The starting design was an 88-residue helical minibinder modelled against Cofilin-1-B, a member of the cofilin family of actin-binding proteins.

Target sequence: MASGVMVSDDVVKVFNDMKVRHQLSPEEAKKRKKAVIFCLSDDKKTIILEPGKEILQGDVGCNVEDPYKTFVKMLPRNDCRYALYDALYETKETKKEDLVFVFWAPEEASLKSKMIYASSKDAIRKRFTGIKHEWQTNTYDDINDPCNLADKLGGNTVVSLEGKSLRS

Starting binder: GEEEEKKRAKELEKAFSLFYNYLDFPGSRDDKLKEEVLKKVEKRLKKIGRKWSKKVRRVVIKSLLGELGDNDAEVLDEMGELIKKANQ

Computed backbone of the complex, before any changes:
């Protein structure tokens, strides 16, 4: 008698692992996720990790030069997704790192996809206890602009994202 | 006729656009906003005929409860094709 979409244990586990700010060994730090994408299972009943759609922290600066641009490229033009992105940014006073929950709902996605993902959003968001930033976005023009992410993180106080200066 | 079907599809598209924007609203949604959106959706549903308004009303209720099922998904697929065809 369960109603609505379910959230797989792996999705919740990945969130909790990404949320941890405790000191990690160098090996653990490399394996920590920088970004992950979630989708519906084939039967549309469960939110799961999308296979092959992740960035590890250890990849950044090695084979992933621009992790945010790489993350955006993983989003499909004609379907919805949820995602977590671990944004590294600076204010005038300090460096910060925060998780952003992204709901990607592009205009070219089907009505069914948009409705199922929009109606299921609260179910997955509820599992992400303590998340501070939620961003719903509908176009590549919006999500490709790192200033738009910076606005979600702290507005004018944000001076760099992923080591790159903003607003020069 | 064909023009009547296009007009019905346009009203359906407008109704779902209103409701989708409510579902898509980030952060907190209050009962006043919900009531306003549902009144506007209902006005649109009165223009699309009894058969379709029943289907859409059910999908709206199930969406608010987070309980969309296989039957609702089929209705959404059917509506999407109707809207797509009308916009060609």

The binder sat mainly on a helical stretch of the target. From its first helix, Phe16, Phe19, Tyr20 and Leu23 gathered around target Met115, while Asp24 hydrogen-bonded to target Lys121 and Gln136. Arg29, in the following loop, formed a salt bridge with target Asp122. A later binder loop, Gly66 to Leu68, met target Ser3, Gly4 and Ile116, and the fourth helix brought Ala73, Leu76 and Asp77 against target Lys112.

All structures and binding effects described here were computed, and none was measured. Each mutant was compared with the template, meaning the best design up to that point.

## Mutant 1: A73L

A73L was predicted to improve binding greatly. Ala73, on the binder's fourth helix, had reached only target Lys112. Leucine kept that contact and extended to target Lys44 and Ile116. Lysine has a long hydrocarbon stem beneath its charged tip, so these residues can offer a fairly greasy surface, which the larger side chain probably covered better. This mutant became the template.

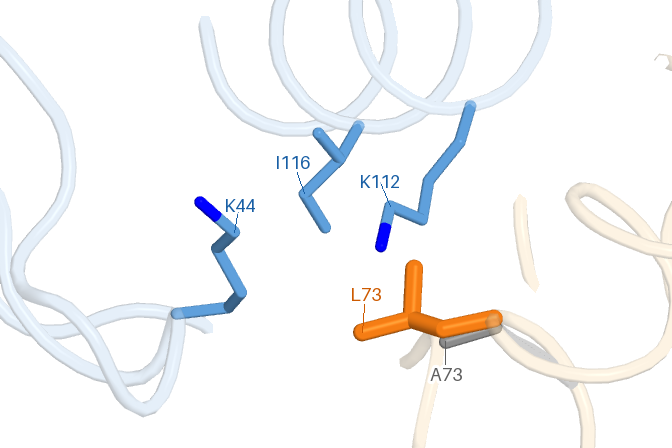
A73L beside target Lys44, Lys112 and Ile116, with the old side chain in gray, the new one in orange and target residues in blue. Dashes in these pictures mark polar contacts in a single prediction; a bond that most other predictions lack is treated as absent in the text.

## Mutant 2: G27N/L73Q

Predicted binding was severely impaired by G27N/L73Q. In the template, binder loop residue Gly27 had only grazed target Arg125, and Leu73 had rested against target Lys44, Lys112 and Ile116. The mutant could not be placed reliably, so its contacts were unknown. A polar amide may have suited the leucine's site poorly, or the loop may have needed glycine's flexibility. Neither edit was kept.

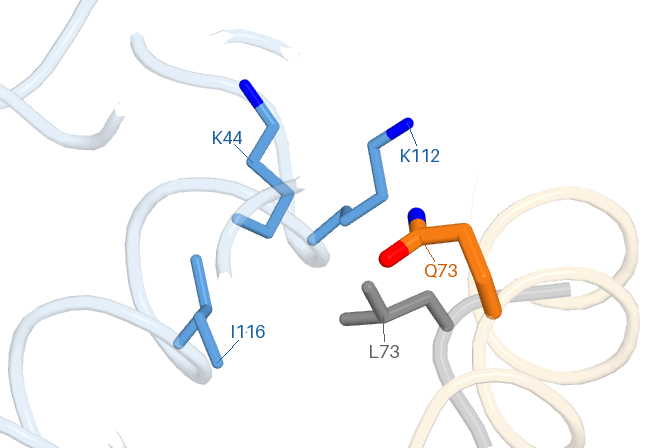
L73Q laid onto the template's pose, with target Lys44, Lys112 and Ile116.

## Mutant 3: E67D/L73Y

The pair E67D/L73Y strongly impaired computed binding and was dropped. Shortening binder Glu67 to aspartate preserved the charge but lost the contact with target Ser3. Tyrosine at binder position 73 still lay against target Lys112 and Ile116, though no longer against Lys44. A flat, rigid ring may have fitted less closely than leucine, but either edit could have caused the decline.

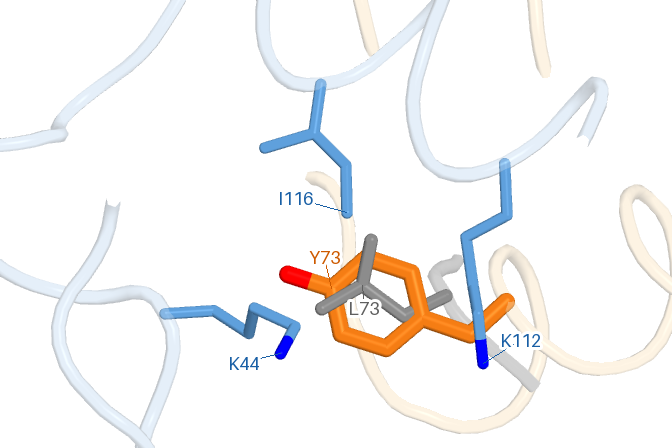
L73Y with target Lys44, Lys112 and Ile116.

## Mutant 4: D77Y

With D77Y alone, the prediction was a large impairment of binding. Asp77, on the binder's fourth helix, had both packed against target Lys112 and formed a salt bridge with it. No dependable arrangement emerged for the mutant. Tyrosine is bulkier and has no negative charge to offer the lysine, so loss of the ion pair was a plausible cause. The template kept Asp77.

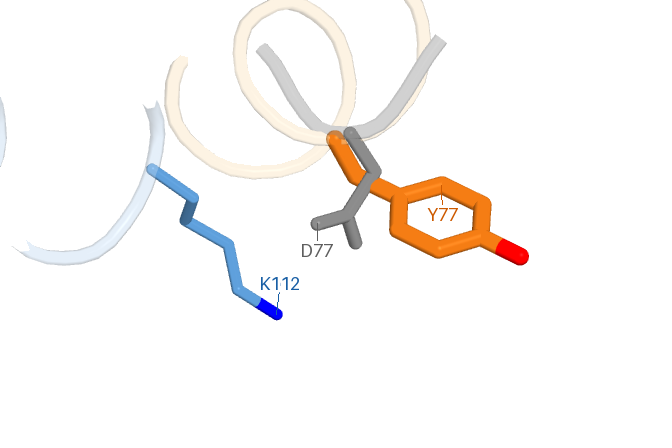
D77Y superimposed on the template's pose, next to target Lys112.

## Mutant 5: E67R

E67R was expected to impair binding sharply and was not carried forward. Binder Glu67 had leaned on target Ser3, whereas arginine only brushed target Ala2 and Ser3. As with the earlier aspartate, a firm contact near the target's N-terminus disappeared. Glutamate's combination of length and charge may have suited this loop, although so small a contact change hardly explained the size of the effect.

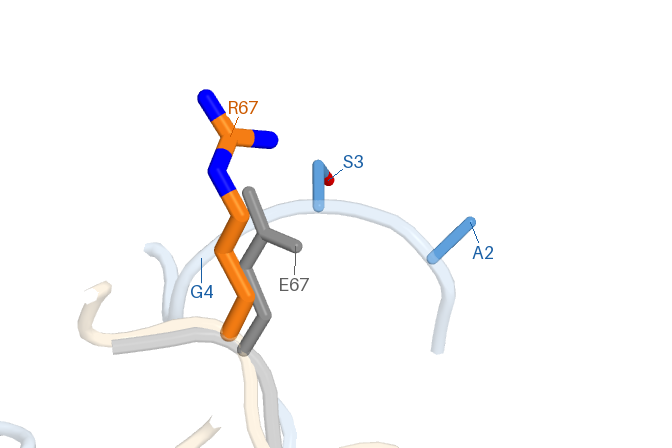
E67R near target Ala2, Ser3 and Gly4.

## Mutant 6: G66D

Modelled binding was heavily impaired by G66D, leaving the template unchanged. In that template, binder Gly66 lay in light contact with target Ser3, Gly4, Val5 and Ser119. The aspartate mutant had no trustworthy placement. Glycine allows close approaches and backbone angles that other residues find difficult, so a charged side chain may have crowded the target or distorted the loop.

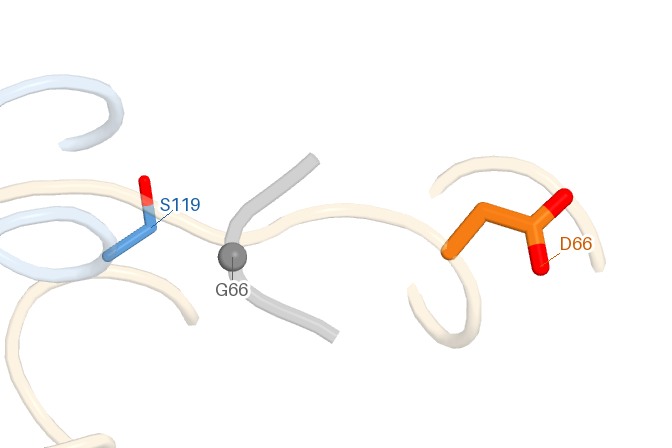
G66D laid onto the template's pose, beside target Ser119.

## Mutant 7: V56I

The edit V56I produced a large predicted impairment of binding and was discarded. Neither valine nor isoleucine at this position in the binder's third helix made a lasting contact with the target, so the contacts did not explain the result. One possibility was that the extra carbon disturbed packing within the binder.

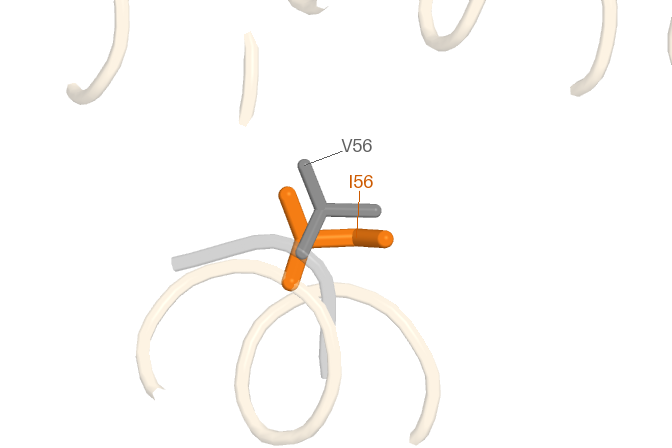
V56I on the binder, with no target residue close enough to be drawn.

## Mutant 8: F19W/L73K

Together, F19W/L73K were predicted to impair binding severely, and neither was retained. Binder Phe19 had packed against target Met115, and Leu73 against target Lys44, Lys112 and Ile116. The mutant's position was too uncertain to assign new contacts. Lysine would have brought a positive charge near the target's lysines, and tryptophan would have needed more room beside its Met115. Either could have been responsible.

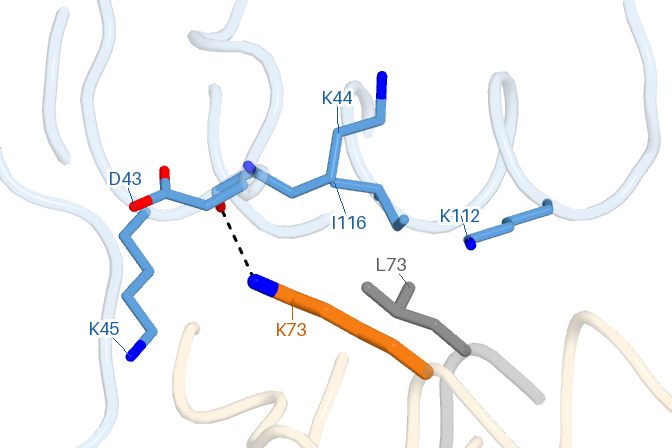
L73K with target Asp43, Lys44, Lys45, Lys112 and Ile116.

## Mutant 9: I83K

I83K greatly impaired binding in the prediction, so the template stood. Ile83, toward the end of the binder's fourth helix, had made only glancing contact with target Leu111, and the lysine mutant yielded no reliable complex. That faint contact seemed too little to account for the loss. The isoleucine may also have supported the binder's own hydrophobic packing, where a charge would be costly.

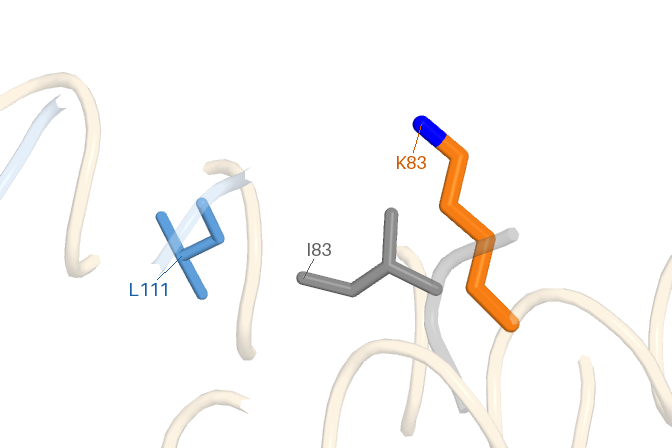
I83K overlaid on the template's pose, near target Leu111.

## Mutant 10: G80A

For G80A, computed binding was strongly impaired. Binder Gly80 had just skimmed target Leu111, while alanine held no consistent target contact. Further along the same helix, binder Leu73 lost its contact with target Lys44. Alanine usually favors a helix more than glycine does, but here its methyl group may have shifted how the helix sat. Gly80 stayed.

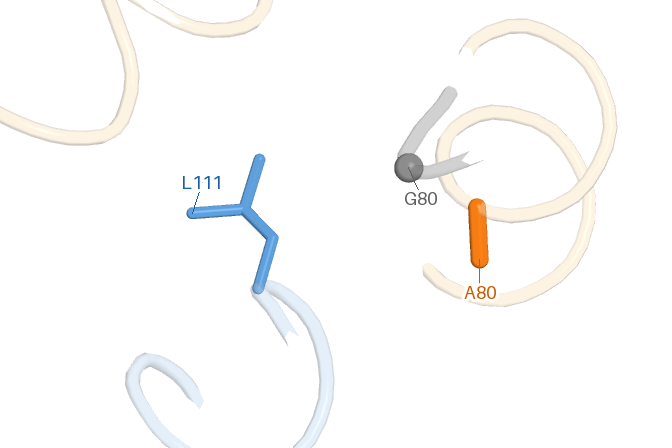
G80A with target Leu111.

## Mutant 11: E67T/D77Y

A large impairment of binding was predicted for E67T/D77Y, which was set aside. The edits replaced the binder glutamate that touched target Ser3 and the aspartate that paired with target Lys112, and no convincing bound arrangement resulted. Since D77Y alone had already fared very badly, this mutant said little about threonine at position 67, except that it did not rescue the tyrosine.

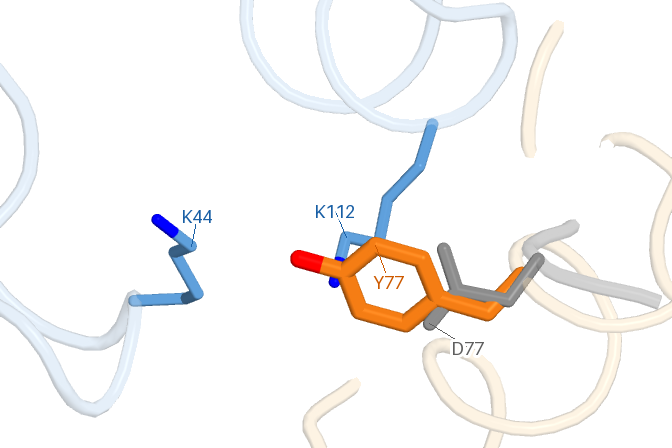
D77Y laid onto the template's pose, with target Lys44 and Lys112.

## Mutant 12: D24L

D24L improved predicted binding. Asp24, on the binder's first helix, had hydrogen-bonded to Gln136 on a target strand. Leucine gave up that bond but still packed against Gln136, added contact with target Phe103 and preserved the backbone hydrogen bond to target Lys121.

A carboxylate is expensive to take out of water, and a hydrogen bond does not always repay the cost. A nonpolar side chain against the aromatic ring was probably the better trade. The template now carried A73L and D24L.

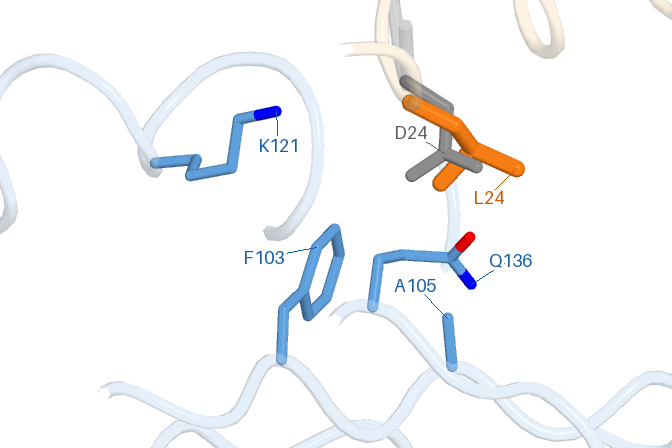
D24L among target Phe103, Ala105, Lys121 and Gln136.

## Mutant 13: F19V/L24V

Binding was predicted to improve with F19V/L24V. Binder Val19 retained the contact that phenylalanine had made with target Met115. Val24 kept target Phe103 and the backbone hydrogen bond to Lys121, while exchanging target Gln136 for Ala118. Elsewhere, binder Ser63 gained a backbone hydrogen bond to target Ser119, binder Leu23 lost contact with target Met115, and binder Gly66 lost a backbone hydrogen bond to target Val5.

These scattered changes suggested that the smaller side chains let the binder settle a little differently. Neither edit was tested alone, so neither could take the credit. Both joined Leu73 in the new template.

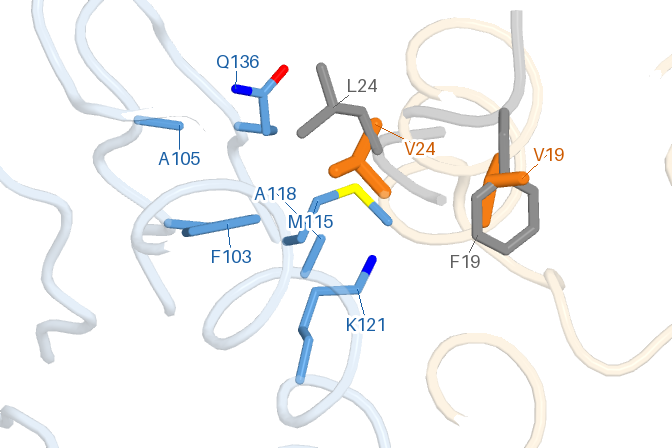
F19V and L24V with target Phe103, Ala105, Met115, Ala118, Lys121 and Gln136.

## Mutant 14: L76I

L76I left predicted binding essentially unchanged. From the binder's fourth helix, both isomers packed against target Leu111, Lys112 and Met115, suggesting that this site accepted either branching pattern. Binder Val24 picked up contact with target Gln136, and binder Phe25 a backbone hydrogen bond to target Lys121, without any clear benefit. The template kept Leu76.

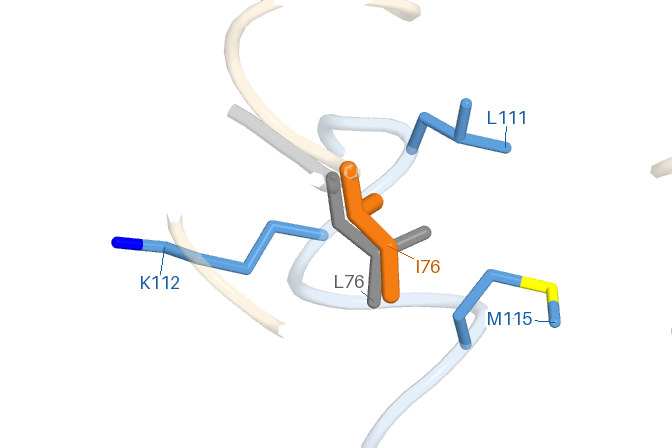
L76I against target Leu111, Lys112 and Met115.

## Mutant 15: K10E

After K10E, modelled binding was about the same. Neither residue at this site on the binder's first helix steadily touched the target, which probably explained why reversing the charge was tolerated. The backbone hydrogen bond from binder Phe25 to target Lys121 appeared here too, again with no evident gain. The edit was not adopted.

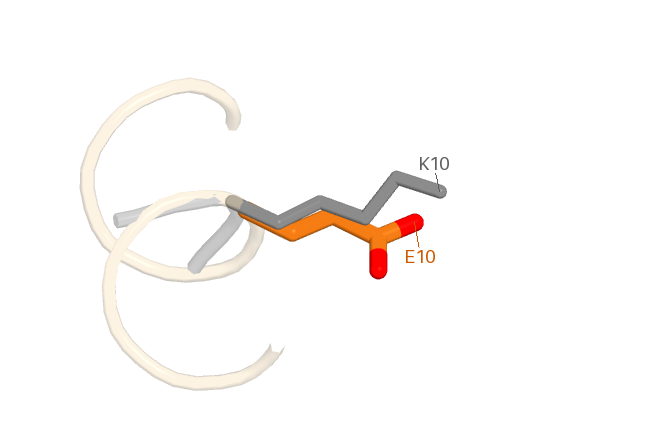
K10E on the binder, with no target residue near enough to be shown.

## Mutant 16: L23V

L23V was predicted to impair binding. Valine on the binder's first helix touched target Ala118 and Ser119 just as leucine had, but the salt bridge between binder Arg29 and target Asp122 was lost. The shorter side chain may have altered how the helix and the following loop sat, pulling the charges apart. Leu23 was retained.

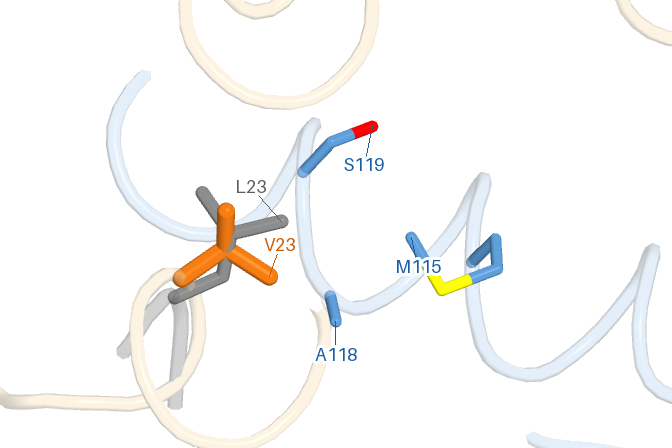
L23V with target Met115, Ala118 and Ser119.

## What this target wants from a binder

The best design overall was mutant 13, carrying F19V/D24V/A73L relative to the start. Its predicted binding was greatly improved over the starting design's, and its interface was modelled with confidence.

Final binder: GEEEEKKRAKELEKAFSLVYNYLVFPGSRDDKLKEEVLKKVEKRLKKIGRKWSKKVRRVVIKSLLGELGDNDLEVLDEMGELIKKANQ

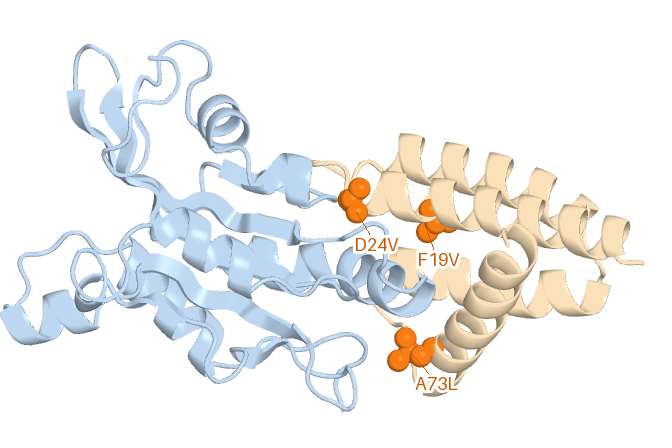
The whole final complex, with the target in pale blue, the binder in pale orange and side chains that differ from the start as orange spheres.

The predictions favored a largely hydrophobic binder face over the target's helical stretch from Leu111 to Ser119, supplied by Phe16, Val19, Tyr20, Leu23, Leu68, Leu73 and Leu76. The clearest gains came from aliphatic side chains at binder position 73, where leucine spanned target Lys44, Lys112 and Ile116, and at position 24, where leucine or valine reached target Phe103. Valine served at binder position 19 when paired with Val24, position 76 accepted leucine or isoleucine, and position 23 preferred leucine to valine.

Around that face, the favored design paired binder Asp77 with target Lys112 and binder Arg29 with target Asp122. Backbone hydrogen bonds linked binder Val24 to target Lys121 and binder Ser63 to target Ser119.

On the binder, the predictions argued against tyrosine at 77, aspartate at 66 and arginine at 67. Glutamine, tyrosine and lysine at 73 also fared poorly, though always alongside another edit. V56I, G80A and I83K were all strongly disfavored despite little or no target contact, so a position outside the main interface was not necessarily free to change.